The starting design is an antibody Fv, with a heavy chain (HC) and a light chain (LC), modelled against a DUF3795 domain-containing protein from Candidatus Thorarchaeota.

Target sequence: MTESTIAYCGLDCATCPAHLAWKNDDDKLRKKQAAEWGSPDYPITAEEINCVGCKVDAEPKFKFCAACGVKSCASERGVETCAHCDDYGCDTLEGWLQQAGDELRQKLEKMRAAL

Starting design: VH: QVQLTESGPGLVAPSQSLSITCTVSGFSLEINAVHWVRQPPGKGLEWLVVIDQFGIKKYNSALKSRLSISKDNSKSQVFLKMNSLQTDDTAMYYCARFHSGAYWGQGTTLTVSS VL: DIELTQSPATLSVTPGDSVSLSCRASQSVGNKFHWYQQKSHESPRLLIKYATTLMSGIPSRFSGSGSGTDFTLSINSVETEDFGMYFCQQKDRGLYTFGGGTKLEIK

Computed backbone of the complex, before any changes:
Amino acid sequence: MTESTIAYCGLDCATCPAHLAWKNDDDKLRKKQAAEWGSPDYPITAEEINCVGCKVDAEPKFKFCAACGVKSCASERGVETCAHCDDYGCDTLEGWLQQAGDELRQKLEKMRAAL
Amino acid sequence: QVQLTESGPGLVAPSQSLSITCTVSGFSLEINAVHWVRQPPGKGLEWLVVIDQFGIKKYNSALKSRLSISKDNSKSQVFLKMNSLQTDDTAMYYCARFHSGAYWGQGTTLTVSS
Amino acid sequence: DIELTQSPATLSVTPGDSVSLSCRASQSVGNKFHWYQQKSHESPRLLIKYATTLMSGIPSRFSGSGSGTDFTLSINSVETEDFGMYFCQQKDRGLYTFGGGTKLEIK
């Protein structure tokens, strides 16, 4: 069963472009997302747009997840998402949210408030 | 064991530049942010800048025009540069990690004097 | 940038007294707020994270309260090792600020 599972960072893997590109082997989506997510300071290639999901113990993982530290921290602490963590709002999550944007930040705030 | 160690020039003339290095161990710069904070003698703490795990930087707005920060993940080093030094830049300079607690280096003293 | 205003600047007390240190933020920081102690010739030490959570190894005579804009560090029955500087700290979306500090000194 493919579960619509909220990632450690709060993203829904069911709608994540890196997951969808991997799942559907969609090179057009990979090229589009590499152009949208990459920058001169953090270049991203189309071949890097892959992710099985952050809670699946397998490869590939999108390099933001590996580089951001959210997955490794949250999984080591045994929390379901960063919204469930006693250190919510830490530097590691903040670094990721600066990339992911205010919509995800607001989603995590809402999730935390509902706990 | 998480450790941070600062090294710098000690004494610098006015109008010159500061270059100081933070060497870290016990954690990875690929997944952790590192901050610089200074403390003038007998005064309080002033936050300067952060470089996050992605290499993205945020600066104290009052000092942004004079600061730059970079890192080398493979050497576990973070580099701070501050231009156009004046005597009131004399301070202890710390690097720090504020994740899972707070870890500070021992600090390195900068004296700006002619 | 968010400003933190600590008061009083200096607090002179006798060991055994109970004291409160105040820190006020120029805008709400929720609970993203921390207290540090700094003794002479040492790096700062985190006492309380997220306004109220006492760090491991910190004596229970320390406590924190407040949220939003007004925060208090309380020391119940000050001991001689408690004298030194106390700083508040906040973060807002990756930007950090420290308060000006309160010096706790022997009367």

Numbering runs sequentially along each chain rather than following an antibody scheme. Binder residues carry HC or LC, and unprefixed residues belong to the target. All structures and binding effects here come from computation, not experiment.

At the outset, HC F54 in CDR-H2 lies among Y42, A67, C68, G95, W96 and Q99, while HC Q53 hydrogen-bonds to the backbone of C68 and T92. HC H35 and LC Y96 both hydrogen-bond to D91, and HC S100 to R77. LC K49, Y50 and K91 meet the loop carrying D87 and G89. Each candidate is compared with the parent, the best design up to that point.

## Candidate 1

Q: What does LC K49→S/K91→H do, in the framework and CDR-L3?

A: The pair is predicted to be deleterious and is dropped. Serine gives up the salt bridge from LC K49 to D87, while histidine keeps the hydrogen bond to the G89 backbone. Elsewhere, HC K58 gains a salt bridge with E94 and LC R93 loses its bond to Q98. Losing the D87 charge pair may matter, but neither substitution is tested alone.

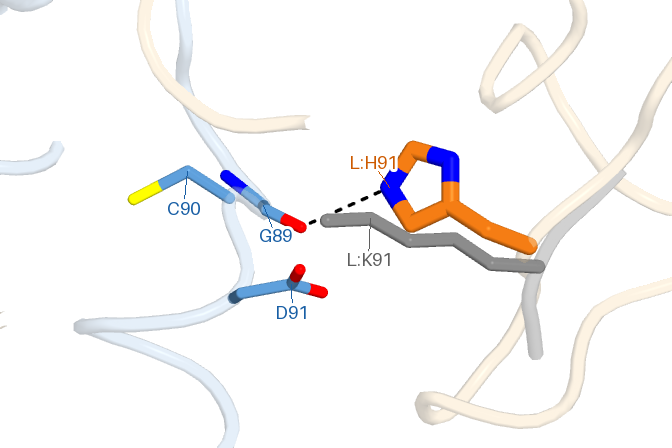
LC K91→H beside G89, C90 and D91, with the old side chain gray, the new one orange and target residues blue. The close-ups each come from a single predicted structure, whose polar contacts are dashed; the text counts only contacts that most of the models share.

## Candidate 2

Q: How does HC G55→Y fare in CDR-H2?

A: It outperforms the parent in silico and replaces it. Glycine makes no lasting contact, whereas tyrosine reaches D41 in a target loop. HC I31 also gains C68, and HC I56 gains Q98 and Q99. The added contact surface seems to outweigh the loss of hydrogen bonds from LC K91 to G89 and LC R93 to Q98.

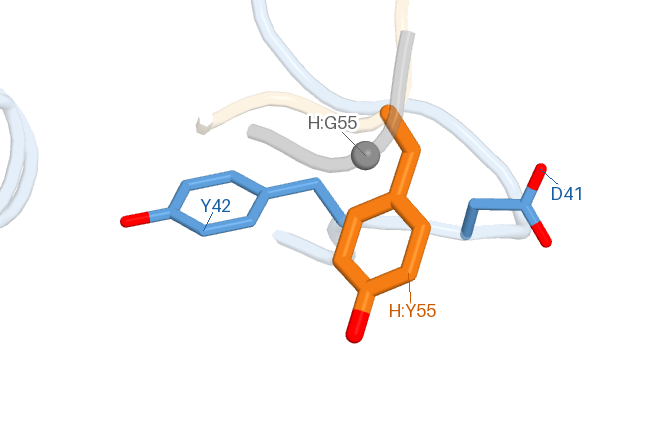
HC G55→Y with D41 and Y42.

## Candidate 3

Q: What follows from HC F98→R in CDR-H3?

A: This is predicted to be strongly deleterious, so the parent stays. The phenylalanine only grazes D91, and arginine might seem a natural partner for that acid, yet the variant cannot be placed reliably on the target. So light a contact does not explain the loss; the ring may support the antibody's own loops.

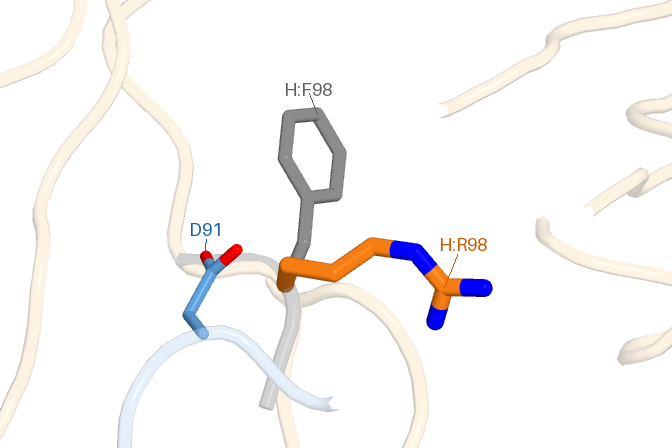
HC F98→R near D91, overlaid on the parent's pose.

## Candidate 4

Q: What happens with HC F54→A in CDR-H2?

A: It underperforms in silico and is set aside. The parent's ring nestles among Y42, F64, C68, G95, W96 and Q99, whereas alanine just brushes Q99. Neighbouring contacts go too, including HC Y55 with D41. A methyl group is presumably too small for this largely hydrophobic pocket.

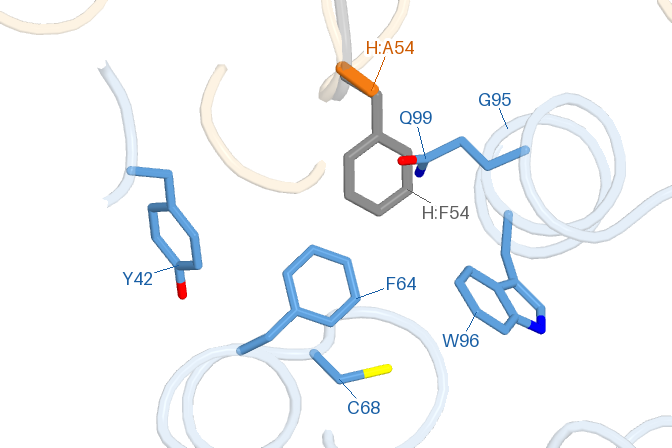
HC F54→A among Y42, F64, C68, G95, W96 and Q99.

## Candidate 5

Q: How does CDR-H3 respond to HC F98→Y?

A: The candidate underperforms by a wide margin in silico and is discarded. Tyrosine adds only a hydroxyl to the ring beside D91, yet no dependable binding pose emerges. Together with the arginine result, this suggests a site intolerant of extra length or polarity, though the target contacts cannot show why.

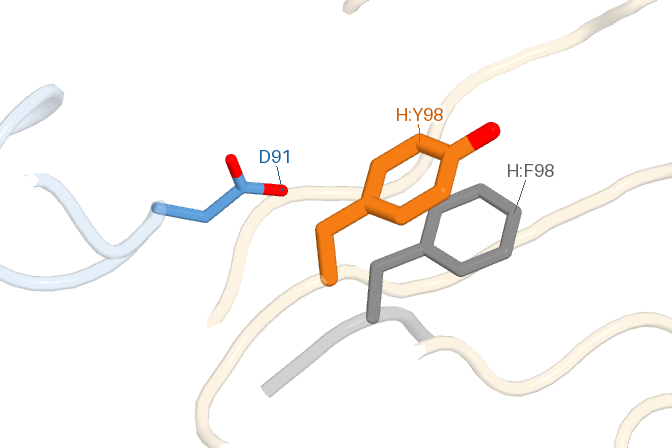
HC F98→Y beside D91.

## Candidate 6

Q: What is the effect of HC F54→E?

A: The prediction is strongly deleterious, and the parent is kept. The ring that met Y42, F64 and W96 is gone, and the model finds no convincing placement. Burying a carboxylate among aromatic residues is costly, which may be why glutamate does so poorly.

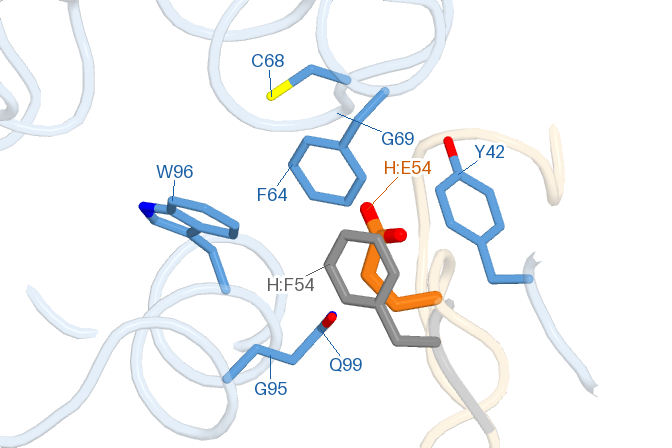
HC F54→E with Y42, F64, C68, W96 and nearby residues.

## Candidate 7

Q: Where does HC F54→P/K57→G, both in CDR-H2, leave the design?

A: It underperforms heavily in silico and goes no further. The pair removes both the pocket-filling ring and the salt bridge from HC K57 to D41, and the pose becomes uncertain. Proline and glycine could also reshape the loop, but their effects cannot be separated.

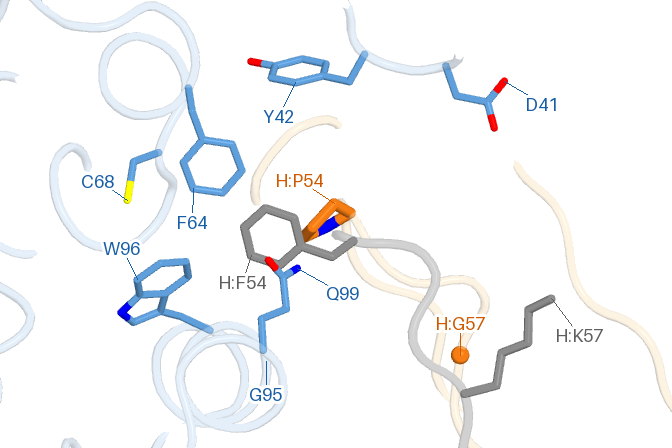
HC F54→P/K57→G with D41, Y42, F64, W96 and their neighbours.

## Candidate 8

Q: What does HC D52→W bring to CDR-H2?

A: It is predicted to be beneficial and becomes the parent. Aspartate only skims G95. Tryptophan lies along the helix at E94, G95 and Q98, and hydrogen-bonds to both the side chain and backbone of D91. Nearby, HC Q53 shifts its backbone bonding to A67 and G69.

Glycine leaves room on a helix for a broad ring, which probably suits the indole. Removing a negative charge near D91 and E94 may also help.

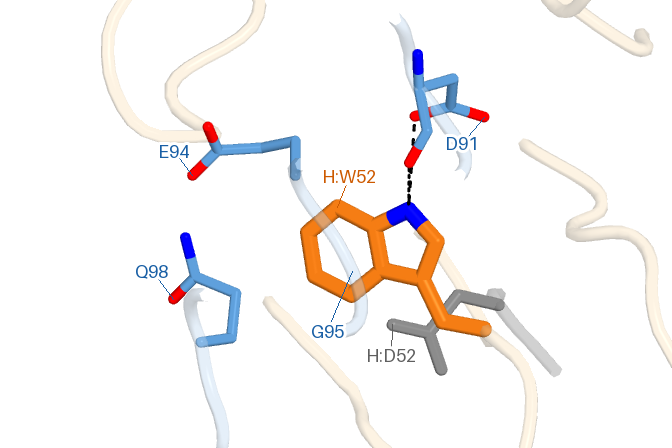
HC D52→W against D91, E94, G95 and Q98.

## Candidate 9

Q: How does HC Q53→M/LC Y50→N compare, in CDR-H2 and CDR-L2?

A: The pair outperforms the parent in silico, and both substitutions are carried forward. Methionine gives up glutamine's bonds to the A67 and G69 backbone, keeps C68 and adds W96. Asparagine loses tyrosine's backbone bond to D87 and retains only a faint touch. HC I31 gains A67, and HC F54 gains C68. A flexible, nonpolar chain plausibly suits the space by W96, but neither substitution can be credited alone.

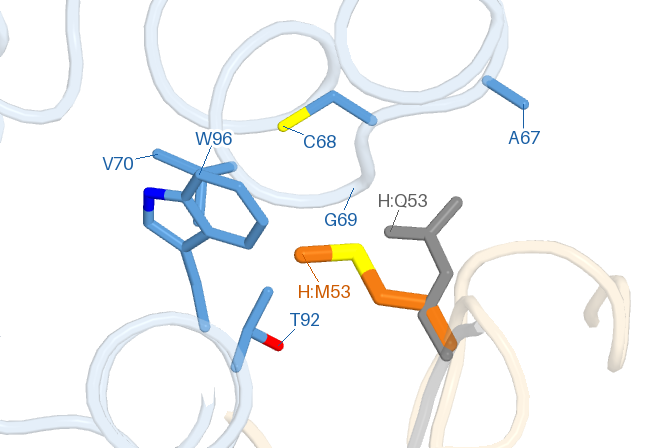
HC Q53→M with A67, C68, G69, V70, T92 and W96.

## Candidate 10

Q: What comes of HC A33→L in CDR-H1?

A: A strongly deleterious effect is predicted, so alanine stays. It sits at the edge of contact with D91, and with leucine the complex has no trustworthy pose. The larger side chain may crowd the hydrogen bonds that HC H35 and HC W52 make to that aspartate.

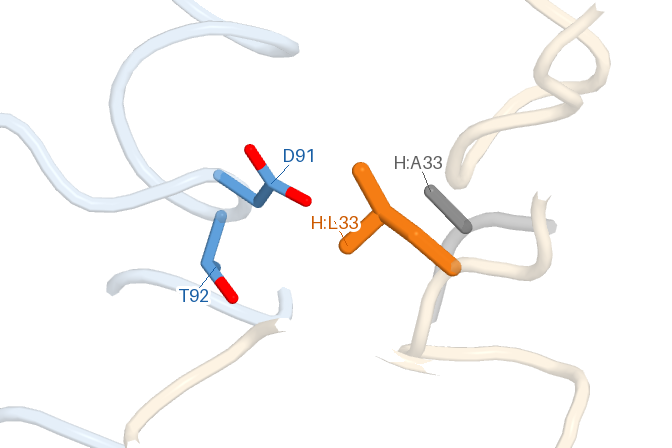
HC A33→L near D91 and T92.

## Candidate 11

Q: How does HC M53→W fare in CDR-H2?

A: It underperforms badly in silico and is rejected. Tryptophan meets C68, G69 and T92 and bonds to the A67 backbone, but loses methionine's contact with W96. HC F54 also loses A67 and C68, and HC H35 sits less closely against D91. The rigid ring appears to make its contacts at its neighbours' expense.

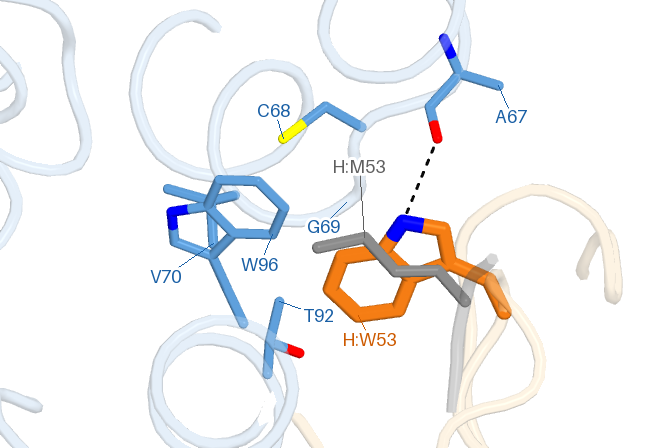
HC M53→W with A67, C68, G69, V70, T92 and W96.

## Candidate 12

Q: What does LC Y96→Q do in CDR-L3?

A: It is predicted to be neutral and is not adopted. Tyrosine's hydrogen bond to D91 disappears with nothing lasting in its place, and LC K91 loses its bond to G89. These bonds look dispensable, perhaps because the heavy chain still holds D91.

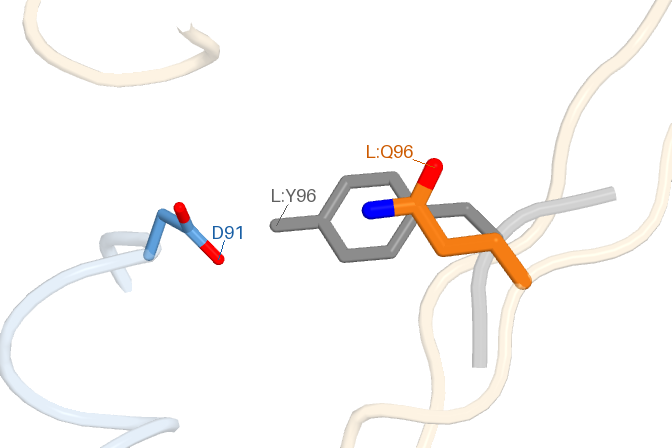
LC Y96→Q near D91.

## Candidate 13

Q: What is the result of HC Y55→L in CDR-H2?

A: Leucine is predicted to be deleterious, and tyrosine remains. In this parent the ring touches both D41 and Y42, while leucine keeps only D41. Since tyrosine also outperforms glycine in silico, a long aromatic side chain seems the best fit of the three for this loop.

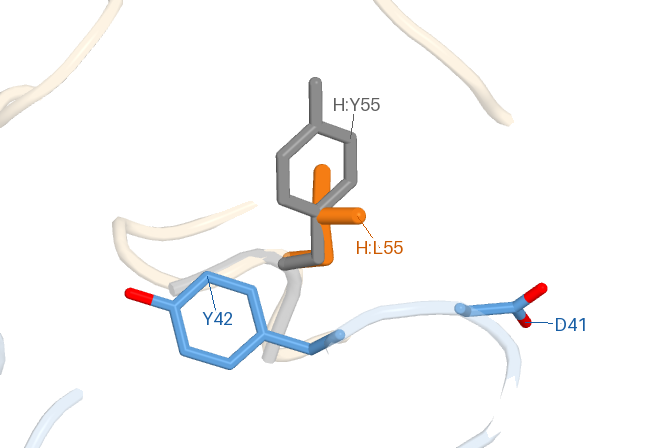
HC Y55→L with D41 and Y42.

## Candidate 14

Q: How does HC M53→L/LC K91→R turn out, in CDR-H2 and CDR-L3?

A: This pair underperforms sharply in silico, leaving the parent in place. Leucine loses C68 and W96 and only grazes G69 and T92, while arginine loses the bond to the G89 backbone. HC I31 and HC F54 both part from A67. Branched leucine may lack methionine's reach, though the arginine could share responsibility.

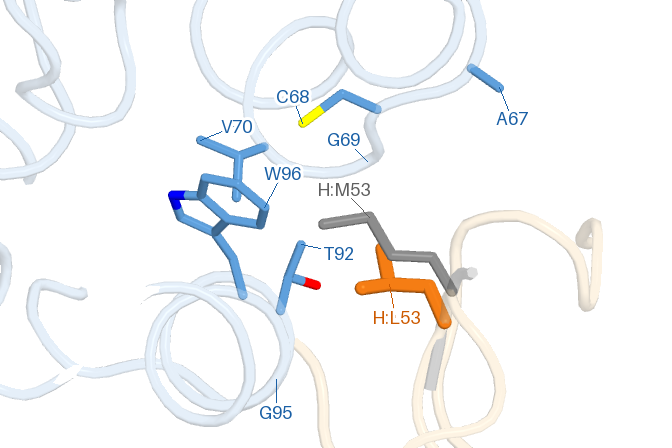
HC M53→L with C68, G69, T92, W96 and nearby residues.

## Candidate 15

Q: What changes with LC R93→H in CDR-L3?

A: The predicted effect is neutral, so the parent stands. Arginine forms a salt bridge with D102 but also lies close to the like-charged R105. Histidine sheds both charge interactions while still touching R105 and keeping the backbone bond to Q98. The lost attraction and repulsion may roughly cancel.

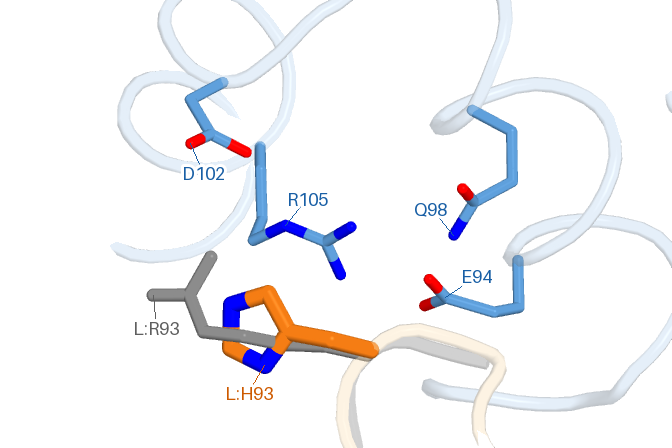
LC R93→H with E94, Q98, D102 and R105.

## Candidate 16

Q: How does the design respond to HC K58→N in CDR-H2?

A: It is predicted to be strongly deleterious, and lysine is retained. Both side chains hydrogen-bond to Q98, so that contact does not explain the drop. Elsewhere, HC W52 loses its hydrogen bonds to D91 and HC H35 fits less closely there, despite a new salt bridge from LC K32 to E109. Lysine's length or charge may help seat CDR-H2 on this acidic helix.

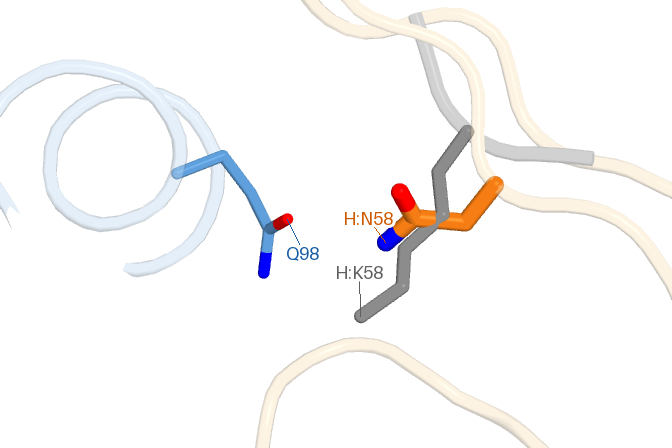
HC K58→N beside Q98.

## Candidate 17

Q: What does LC R93→L do in CDR-L3?

A: It performs about level with the parent in silico and is not kept. Like histidine, leucine gives up the D102 salt bridge, still rests against R105 and preserves the bond to Q98. That bond comes from the binder's backbone, which may explain why such different side chains are tolerated.

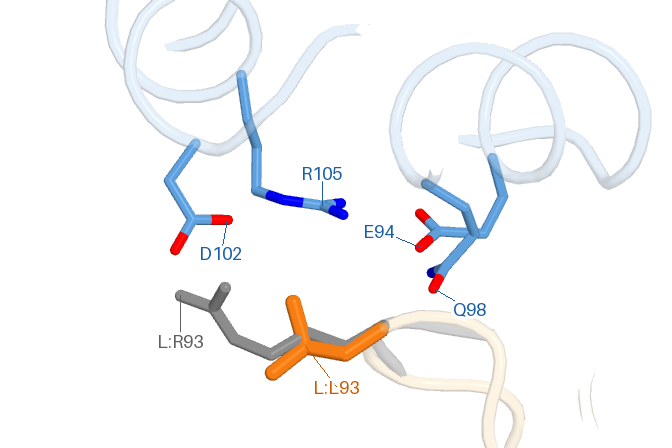
LC R93→L with E94, Q98, D102 and R105.

## The resulting design

The best design overall is candidate 9, carrying HC D52→W/Q53→M/G55→Y/LC Y50→N. It far outperforms the starting design in silico, and its interface is modelled with confidence.

Final design: VH: QVQLTESGPGLVAPSQSLSITCTVSGFSLEINAVHWVRQPPGKGLEWLVVIWMFYIKKYNSALKSRLSISKDNSKSQVFLKMNSLQTDDTAMYYCARFHSGAYWGQGTTLTVSS VL: DIELTQSPATLSVTPGDSVSLSCRASQSVGNKFHWYQQKSHESPRLLIKNATTLMSGIPSRFSGSGSGTDFTLSINSVETEDFGMYFCQQKDRGLYTFGGGTKLEIK

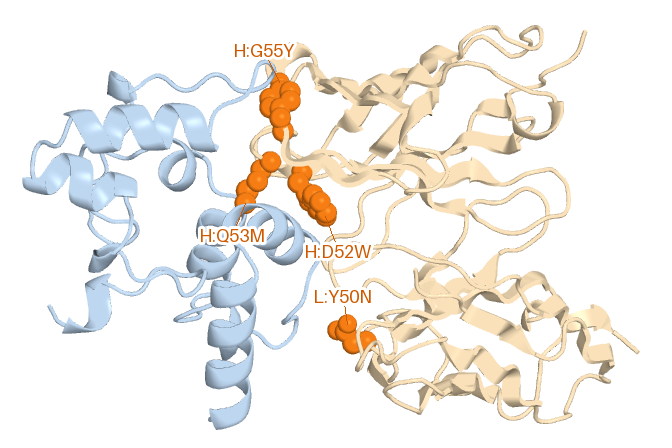
The whole final complex, with the target pale blue, the binder pale orange and side chains that differ from the start as orange spheres.

## What this target wants

The predictions favor an interface led by CDR-H2. They call for tryptophan at HC 52 to cover G95 and bond to D91, phenylalanine at HC 54 for the pocket around Y42, F64 and W96, and tyrosine at HC 55 to span D41 and Y42. Flexible methionine at HC 53 reaches C68 and W96, although its gain comes only alongside LC Y50→N.

Around D91, the predictions favor a small residue at HC 33 and phenylalanine at HC 98. Lysine is preferred at HC 58, by Q98. The salt bridges from HC K57 to D41 and LC K49 to D87 seem worth keeping, though neither is tested alone. LC 93 and LC 96 tolerate the substitutions tried.

The changes to avoid, on these predictions, are a small or charged residue at HC 54, a bulky ring at HC 53, added bulk at HC 33, and a longer, more polar side chain at HC 98.